The target is a carrier domain-containing protein from Pseudomonas, and the sequence used here may represent just one domain of it.

Target sequence: MGLSVVEISVEAKVAYILSEYLGVSCKLESCLRIVEDLNVDSMGVVEIVVLIGEEFDIEVPPDQVARWRSVMDIINTVQDVLRR

The binder was an antibody Fv, with each chain numbered sequentially rather than by an antibody convention.

Starting design: VH: DVQLQESGPSLVKPSQTLSLTCSVTGDTIKDQIWSWIRKFPGNRLEYMGYVLSIRLTRYNPSLKSRISITRDTSKNQYYLDLNSVTTEDTATYYCANRKRSYWGQGTLVTVSA VL: DIVLTQSPATLSVTPGNSVSLSCRASQSISFSLHWYQQKSHESPRLLIKAAPNPYSGIPSRFSGSGSGTDFTLSINSVETEDFGMYFCQQKGLFLWTFGGGTKLEIK

The predicted pose of the binder on its target:
């Protein structure tokens, strides 16, 4: 069925989206903090929500976005929505 | 329902700037990705680029620095500016919502002396 | 950059017959390929989302298949309303790529 050919983990896709958004070429660790470590402002959070929603074809829950602190929180949100 | 309508000149002279407007009704353009796509004579489609915000745009490299896509959330409109056009830019231009794949009806722009 | 090559460029068919349209990608794209229909003087219409998933409201005679680099749109028992252009499309993270199109016309 070819499902394994491009099955890239949610973690890898989120990291890729964030690295492209930030313009960095280094690997982004999931423990990095969105504001303090990545310098993402409130507008940047909205932009990331849109990019994430597009990539995974999901509606990102606003209540979870409000609680985001780290890259891992983004990954957990995507995984949670996809399991529904 | 969401509707997209392209507007602008149907004839542009070579070396001028082609400027088009997409008017969106039925939804806000805020917090969504909005695209321009064109169809050349001969039916080839080209994705030109998109805008999400004043600071987040992406453009097809084939258009290099000739293209600018901007928006005005107060008018619920977004725009295409294509500089230094040639006859090869003659095409039907479509605006589109990226996520939901809603397309406008398209507008033919002819580049001719 | 991914290149999508569609074949044939033109396909002539008598209504009632079945056809298959091909789209080949220059690199593996798995199941992320989409199919659009465009009739004369209309906007493109999404038929198949992330093959093989038909889009809502699309007649069941349309189906998508394939993986990796080779993808097919099948139309069982072509109807007169089906004539027009068909495009495959790959959604990249930031930019879309389209195939060159196949024109489906009456024989």
């Amino acid at each position: 069925m070819g499902l394994s050919v491009v099955e890239i983990s949610v973690e890898a896709k989120v990291a890729y989206i964030l690295s492209e958004y930030l313009g960095v070429s280094c690997k982004l660790e999931s423990c990095l903090r969105i504001v303090e470590d990545l310098n993402v402002d409130s507008m940047g959070v909205v932009e990331i929500v849109v990019l994430i929603g597009e990539e995974f074809d999901i509606e990102v829950p606003p209540d979870q976005v409000a609680r985001w602190r780290s890259v891992m929180d983004i990954i957990n949100t995507v995984q949670d929505v996809l399991r529904r | 329902d969401v509707q997209l309508q392209e507007s602008g000149p149907s004839l542009v002279k070579p070396s001028q700037t082609l400027s088009l407007t997409c008017s969106v009704t039925g939804d806000t353009i805020k917090d969504q990705i909005w695209s321009w796509i064109r169809k050349f004579p001969g039916n080839r489609l080209e994705y030109m680029g998109y805008v999400l915000s004043i600071r987040l745009t992406r453009y097809n490299p084939s258009l290099k620095s000739r293209i600018s896509i901007t928006r005005d959330t107060s008018k619920n409109q977004y725009y295409l500016d294509l500089n230094s056009v040639t006859t090869e830019d003659t095409a039907t231009y479509y605006c589109a919502n990226r996520k939901r794949s809603y397309w406008g009806q398209g507008t033919l722009v002819t580049v001719s002396a | 950059d991914i290149v999508l090559t569609q074949s044939p460029a033109t396909l002539s068919v008598t209504p009632g017959n079945s056809v298959s349209l091909s789209c080949r990608a220059s690199q593996s794209i798995s199941f992320s390929l989409h199919w659009y229909q465009q009739k004369s003087h209309e906007s493109p219409r999404l038929l198949i989302k992330a093959a093989p998933n038909p889009y809502s409201g699309i007649p069941s005679r349309f189906s998508g298949s394939g993986s990796g680099t080779d993808f097919t749109l099948s139309i069982n028992s072509v109807e007169t309303e089906d004539f027009g252009m068909y495009f495959c499309q790959q959604k990249g993270l930031f930019l879309w790529t389209f195939g060159g199109g196949t024109k489906l016309e009456i024989k």

The site on the target was largely helical and strongly acidic. Its helices presented Glu20, Glu47, Glu54 and Glu55, along with Lys13 and the greasier Tyr16, Ile17, Tyr21, Met43, Val46, Val50 and Leu51, while loops added Asp41, Asp57, Ile58 and Glu59. None of these binders was made or assayed, so every structure and binding effect is a prediction. Each mutant was built on the baseline, the best design up to that point, and compared with it.

Binding with light-chain Phe94Leu was predicted to hold. In CDR-L3, the phenylalanine had rested against target Glu20, which leucine only grazed. The ring's contact apparently contributed little, and the starting design remained the baseline.

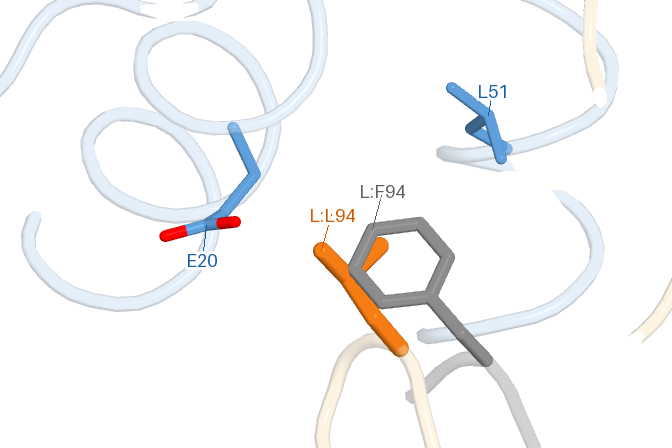
Light-chain Phe94Leu near target Glu20 and Leu51, with the old side chain in gray, the new one in orange and target residues in blue. Throughout, dashed lines are the polar contacts of just the one model drawn; some don't hold up in repeat predictions, and the text doesn't count them.

The computed outcome of heavy-chain Arg100Lys + light-chain Ser30Asp + Phe31Thr + Phe94Pro was no real change in binding. In CDR-H3, lysine dropped the arginine's salt bridge to target Glu59. In CDR-L1, Asp30 merely brushed target Lys13, and position 31 had no lasting contact before or after. Pro94 still lay against target Glu20. The lost bridge seemed dispensable, although other changes could have masked its cost. Nothing was carried forward.

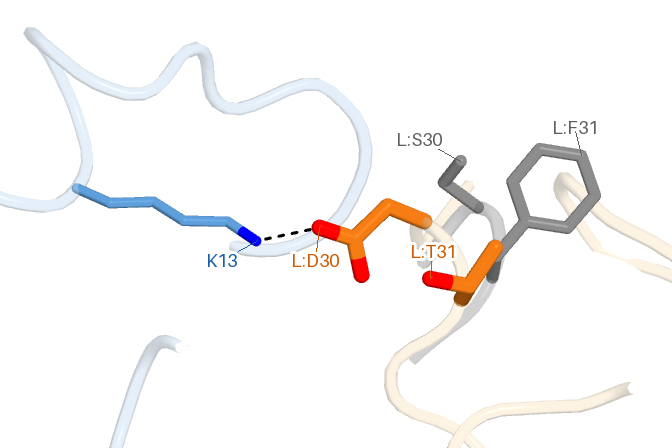
Light-chain Ser30Asp and Phe31Thr near target Lys13, with the old binder overlaid on the new pose.

The predicted effect of heavy-chain Ile33Lys + Arg55Ile + Arg100His + light-chain Ile29Glu was strongly unfavorable. No reliable complex emerged, so only the old contacts could offer clues. Heavy-chain Arg55, in CDR-H2, had formed salt bridges with target Asp41 and Glu47 and a hydrogen bond with Tyr21, none of which an isoleucine side chain can make. Heavy-chain Lys33 also put a charge where isoleucine had covered target Val50. Either could have hurt, but the blame could not be divided among the replacements, and all were dropped.

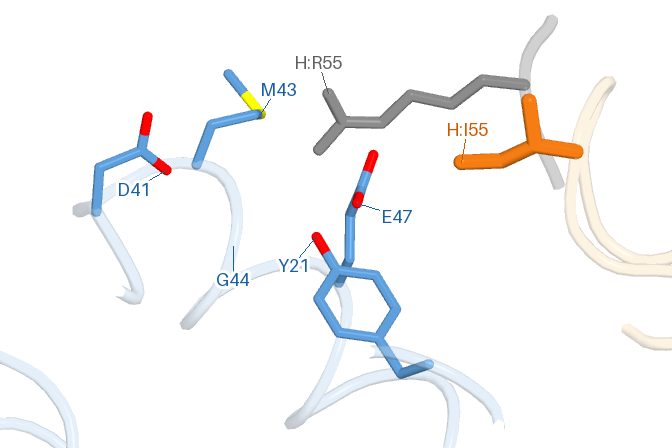
Heavy-chain Arg55Ile with target Tyr21, Asp41, Met43, Gly44 and Glu47.

The takeaway for heavy-chain Leu52Asn + Leu56Val + light-chain Ser28Asn + Ser30Gly was that predicted binding deteriorated sharply. Again the binder could not be placed with confidence. The CDR-H2 leucines had covered target Tyr21, Glu47, Val50 and Leu51, whereas the light-chain serines had done little. Making one leucine polar and shortening the other plausibly spoiled that hydrophobic cover. The baseline stood.

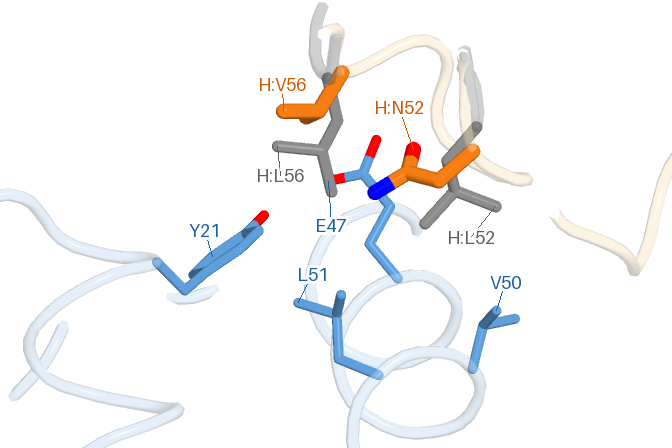
Heavy-chain Leu52Asn and Leu56Val with target Tyr21, Glu47, Val50 and Leu51, overlaid on the earlier pose.

The heavy-chain Arg58Leu + light-chain Ser30Asp mutant was judged equivalent to the baseline in modelled binding. The old side chains had only skimmed target Glu20 and Val6, respectively, and neither new one made a lasting contact. Such peripheral residues seemed to have little to lose, and the pair was not kept.

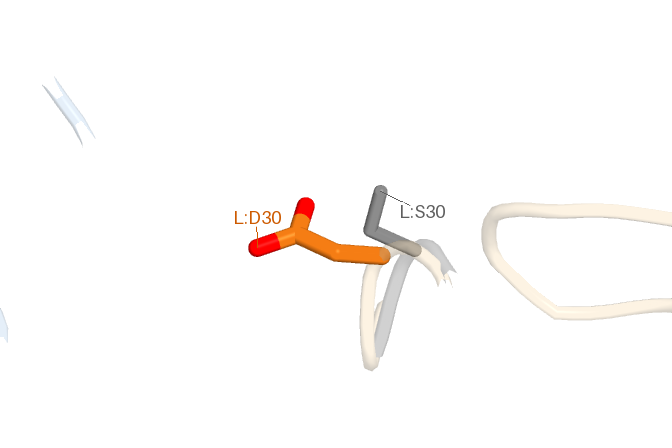
Light-chain Ser30Asp, with the old binder overlaid on the new pose and no target residue close enough to draw.

Once light-chain Ser30Ile was made, the binder was expected to grip the target more tightly. The isoleucine itself only brushed target Ile8 and Lys13. However, neighboring light-chain Phe31 now settled against Lys13, and heavy-chain Arg98 gained a salt bridge to target Glu55, although heavy-chain Lys99 lost a backbone hydrogen bond to Glu54. The benefit may therefore have been indirect, with a larger hydrophobic side chain helping to seat CDR-L1. This mutant became the baseline.

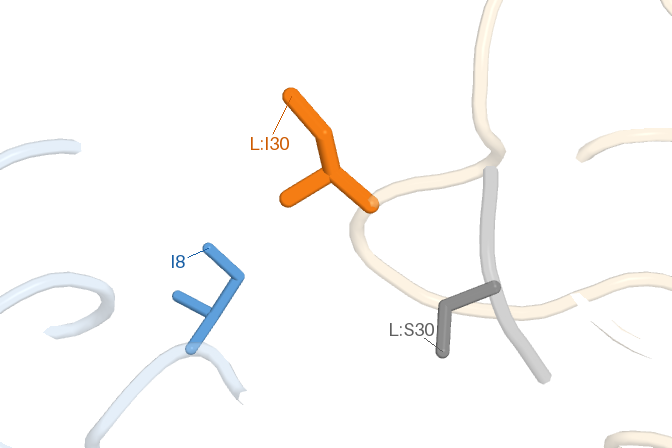
Light-chain Ser30Ile near target Ile8, with the old binder overlaid on the new pose.

Binding with heavy-chain Ser53Ala + light-chain Gly92Ala was predicted to stay level. Removing the serine hydroxyl erased a hydrogen bond to target Glu47, and light-chain Ala92 lost the glycine's faint contact with Glu55. The binder shifted, giving up the bridge from heavy-chain Arg55 to target Asp41, but heavy-chain Tyr50 now hydrogen-bonded to Glu47 and heavy-chain Leu56 reached target Met43 and Val46. These exchanges may have cancelled out, and the baseline was unchanged.

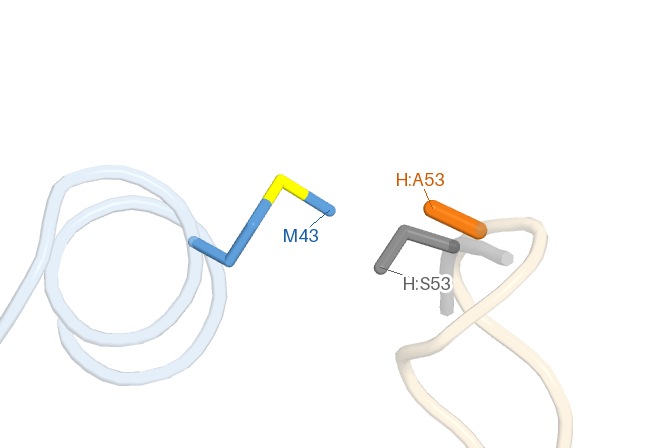
Heavy-chain Ser53Ala near target Met43, with the old binder overlaid on the new pose.

The computed outcome of heavy-chain Tyr50Val + Arg98Lys was a loss of binding. Arg98, in CDR-H3, had bridged both target Glu54 and Glu55, but lysine kept only the bridge to Glu55. Light-chain Lys91 also let go of Glu54, and Val50 of the heavy chain lost the tyrosine's slight contact with target Leu51. Arginine's broad guanidinium group may span neighboring carboxylates better than lysine's amine, though removing the tyrosine could also have mattered. Neither replacement was kept.

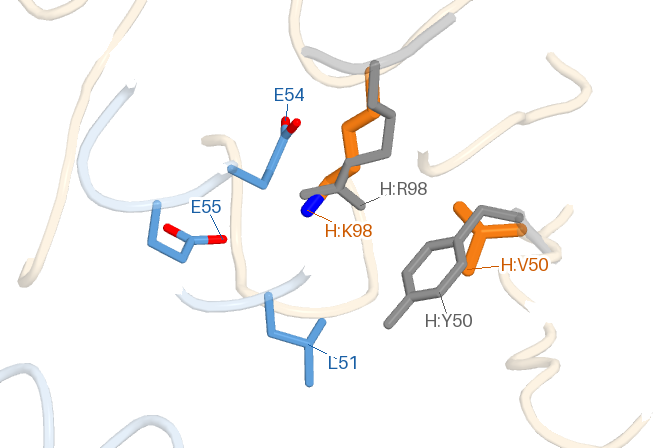
Heavy-chain Arg98Lys and Tyr50Val with target Leu51, Glu54 and Glu55.

For light-chain Phe31Thr + Leu93Thr, the predicted effect on binding was unfavorable. Phe31 had been lying against target Lys13 and Tyr16, and threonine reached neither. Leu93, in CDR-L3, had spread over target Tyr16, Ile17, Glu20 and Glu55, while its replacement kept only Tyr16. Short, polar side chains probably covered this helix too thinly, and the mutant was set aside.

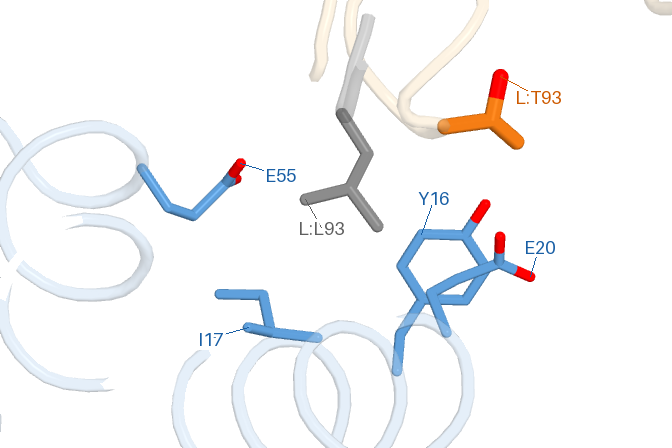
Light-chain Leu93Thr with target Tyr16, Ile17, Glu20 and Glu55.

With light-chain Phe31Val alone, the takeaway was that modelled binding deteriorated. Valine lost target Tyr16 and scarcely reached Lys13, and the bridge from heavy-chain Arg98 to target Glu55 disappeared. Hydrophobicity without the ring's reach was apparently not enough. The earlier neutral mutant containing Phe31Thr fitted this reading, because it preceded Ser30Ile, when the ring was not yet engaged. Phe31 stayed.

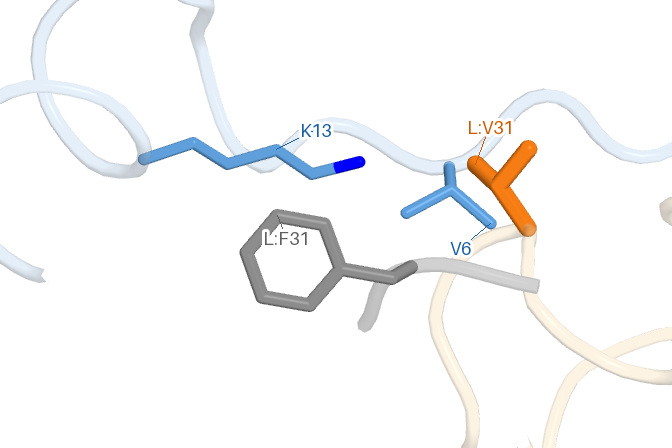
Light-chain Phe31Val near target Val6 and Lys13, with the old binder overlaid on the new pose.

The heavy-chain Leu52Val + Leu56Arg mutant was judged worse than the baseline in predicted binding. The binder moved, and Val52 touched target Val46 instead of Glu47, Val50 and Leu51. Arg56 bridged target Asp41 and Glu47 and hydrogen-bonded to Tyr21, but heavy-chain Arg55 lost Asp41 and Met43, and heavy-chain Ser53 lost its bond to Glu47. The new arginine seemed mostly to take over its neighbor's job while hydrophobic cover shrank. Both leucines remained.

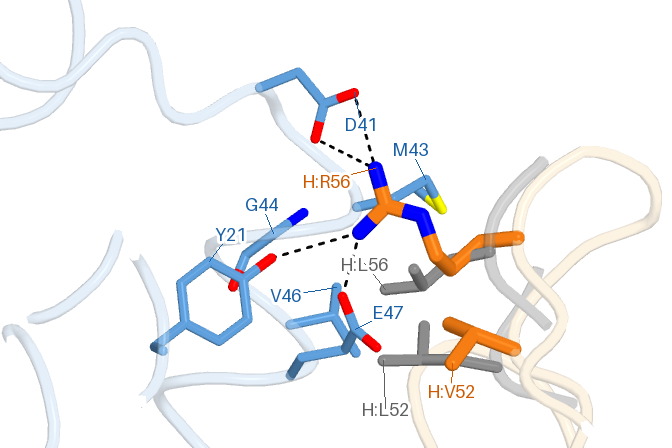
Heavy-chain Leu56Arg and Leu52Val with target Tyr21, Asp41, Met43, Val46 and Glu47, with the old binder overlaid on the new pose.

Once heavy-chain Ile33Trp was made, the binder was expected to grip far more loosely, and no credible complex was obtained. The isoleucine, in CDR-H1, had fitted against target Val50 and Glu54, where an indole was probably too large. Together with the earlier mutant containing Ile33Lys, this suggested a snug spot suited to a compact hydrophobic residue. Ile33 was retained.

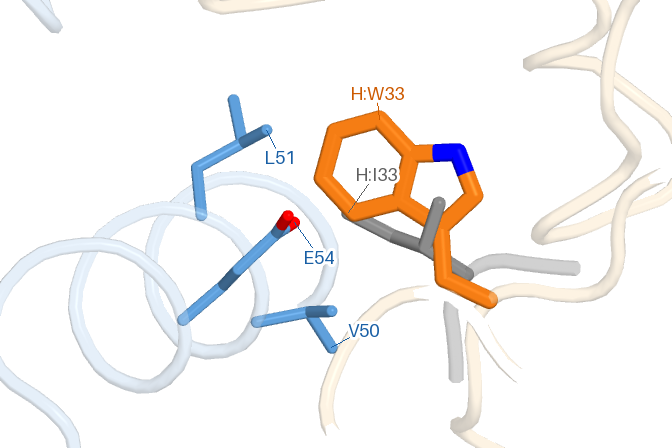
Heavy-chain Ile33Trp with target Val50, Leu51 and Glu54.

Binding with heavy-chain Leu52Phe + Ser53Thr + Lys99Arg + light-chain Ala51Ser was predicted to improve. Phe52 kept target Glu47 and Val50 and traded Leu51 for Val46. Thr53 preserved the hydrogen bond to Glu47 while nestling against it. Arg99 kept the lysine's links to target Glu54, Ile58 and Glu59, and added a salt bridge to Asp57, a backbone hydrogen bond to Glu54 and contact with Gly53. Light-chain position 51 stayed clear of the target. Each heavy-chain change made chemical sense, but none was tested alone, so the credit belonged to the set, which became the baseline.

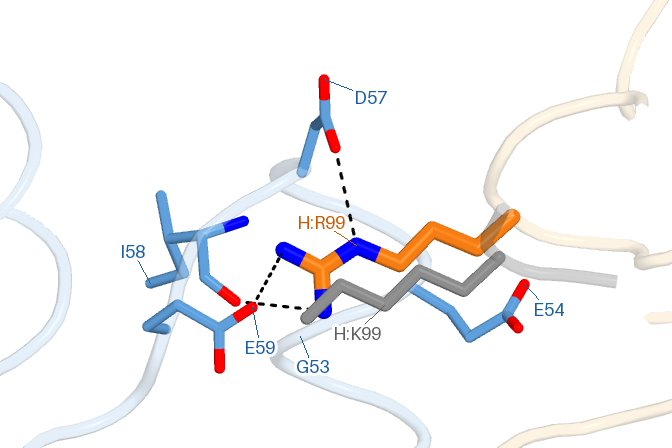
Heavy-chain Lys99Arg with target Gly53, Glu54, Asp57, Ile58 and Glu59.

The computed outcome of light-chain Phe31Thr + Leu93Gly was a loss of binding. Thr31 still met target Tyr16, but Gly93 hardly reached it and gave up the leucine's contacts with Ile17 and Glu20. This again pointed to a need for hydrophobic bulk against that helix, although the two replacements were not separated. The baseline stood.

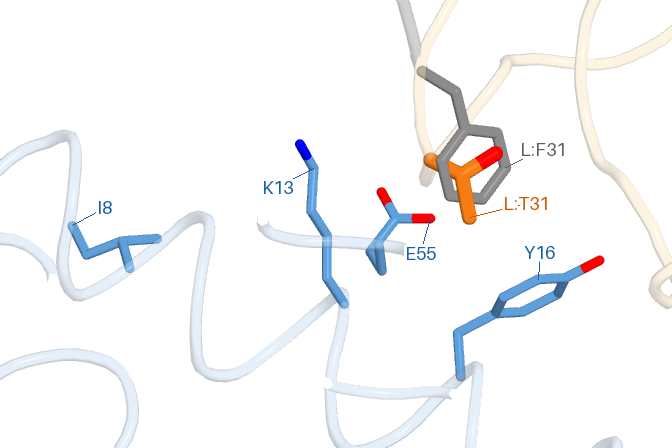
Light-chain Phe31Thr with target Ile8, Lys13, Tyr16 and Glu55.

The predicted effect of heavy-chain Tyr50Phe + Arg98Trp + Arg99Ile + light-chain Lys91Leu was unfavorable. Trp98 lay against target Glu54 and Glu55 but could form no salt bridge. Ile99 lost the arginine's whole polar network, Leu91 lost the lysine's hydrogen bond to the Glu54 backbone, and Phe50 made no lasting contact. Stripping positive charge from such an acidic patch was the likeliest cause, and the mutant was dropped.

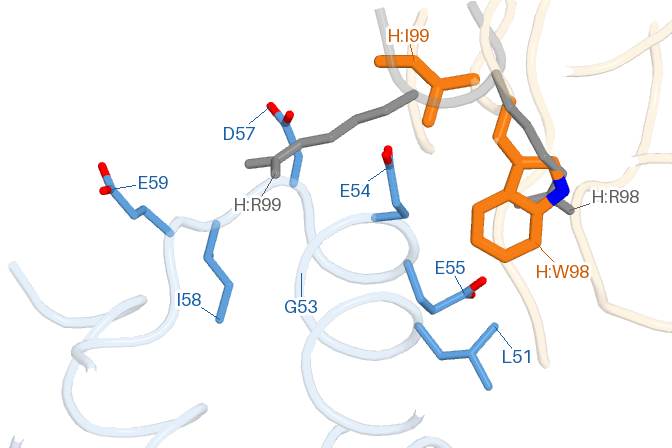
Heavy-chain Arg99Ile and Arg98Trp with target Glu54, Glu55, Asp57, Ile58 and Glu59.

The takeaway for heavy-chain Ser101Gly was that modelled binding held steady. Neither side chain engaged the target from this CDR-H3 position, and the baseline was unchanged.

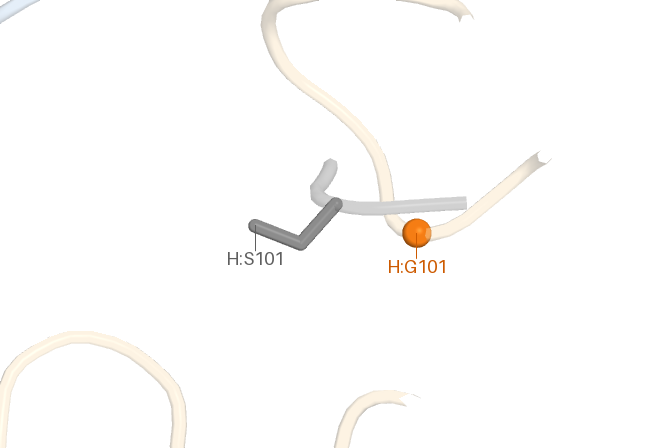
Heavy-chain Ser101Gly, with no target residue close enough to draw.

The heavy-chain Ser101Gly + light-chain Phe94Ala mutant was judged better than the baseline in predicted binding. Since Ser101Gly had been neutral alone, the gain pointed to Phe94Ala, possibly in concert with the glycine. Alanine gave up the ring's contact with target Leu51 and only grazed Glu20, while light-chain Ile30 settled against target Tyr16. These contacts did not clearly explain the gain, but the neutral mutants with leucine or proline here agreed that the ring was unnecessary. Both replacements were kept.

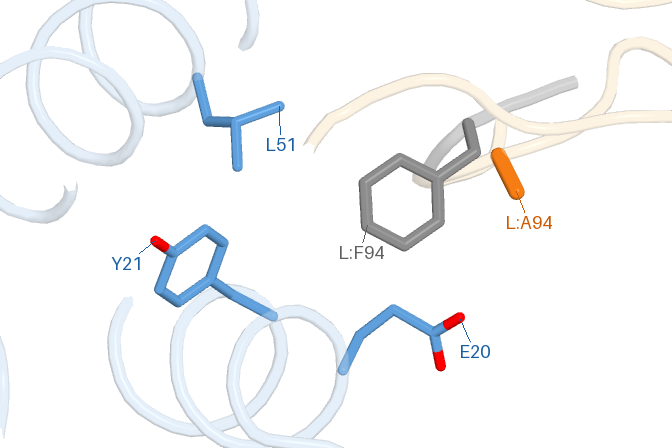
Light-chain Phe94Ala with target Glu20, Tyr21 and Leu51.

That mutant was the best design overall, with a confidently modelled interface and far better predicted binding than the start. It carried heavy-chain Leu52Phe + Ser53Thr + Lys99Arg + Ser101Gly and light-chain Ser30Ile + Ala51Ser + Phe94Ala.

Final design: VH: DVQLQESGPSLVKPSQTLSLTCSVTGDTIKDQIWSWIRKFPGNRLEYMGYVFTIRLTRYNPSLKSRISITRDTSKNQYYLDLNSVTTEDTATYYCANRRRGYWGQGTLVTVSA VL: DIVLTQSPATLSVTPGNSVSLSCRASQSIIFSLHWYQQKSHESPRLLIKASPNPYSGIPSRFSGSGSGTDFTLSINSVETEDFGMYFCQQKGLALWTFGGGTKLEIK

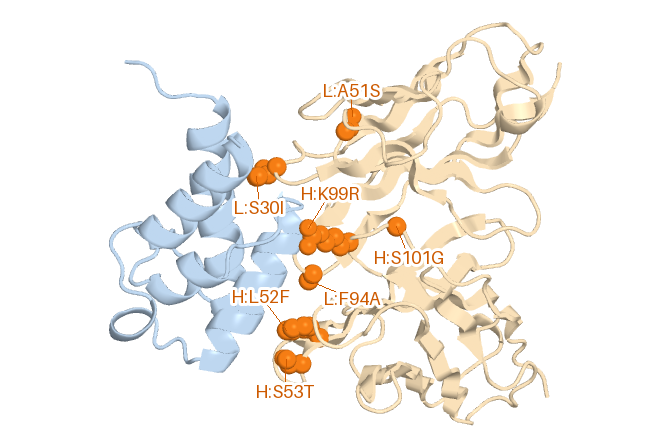
The final complex, with the target in pale blue, the binder in pale orange and side chains that differ from the start as orange spheres.

For this target, the predictions favored positive charge against the acidic patches and well-fitted hydrophobic residues along the helices. Heavy-chain Arg55 served target Asp41, Glu47 and Tyr21, with Thr53 offering Glu47 a hydroxyl. Heavy-chain Arg98 and Arg99, joined by light-chain Lys49 and Lys91, met the region around target Glu54 and Asp57. Target Val46, Val50 and Leu51 were covered by a compact heavy-chain Ile33 and the larger Phe52 and Leu56. The helix bearing target Tyr16 was best matched by light-chain Ile30, an aromatic Phe31 and a full-sized Leu93, with a small residue sufficing at position 94.

The predictions argued against crowding heavy-chain position 33, shrinking light-chain Phe31 once it was engaged, and combinations that trimmed the other hydrophobic residues or removed the central positive charges. They also gave no reason to add charge where an existing arginine already served the same target residues.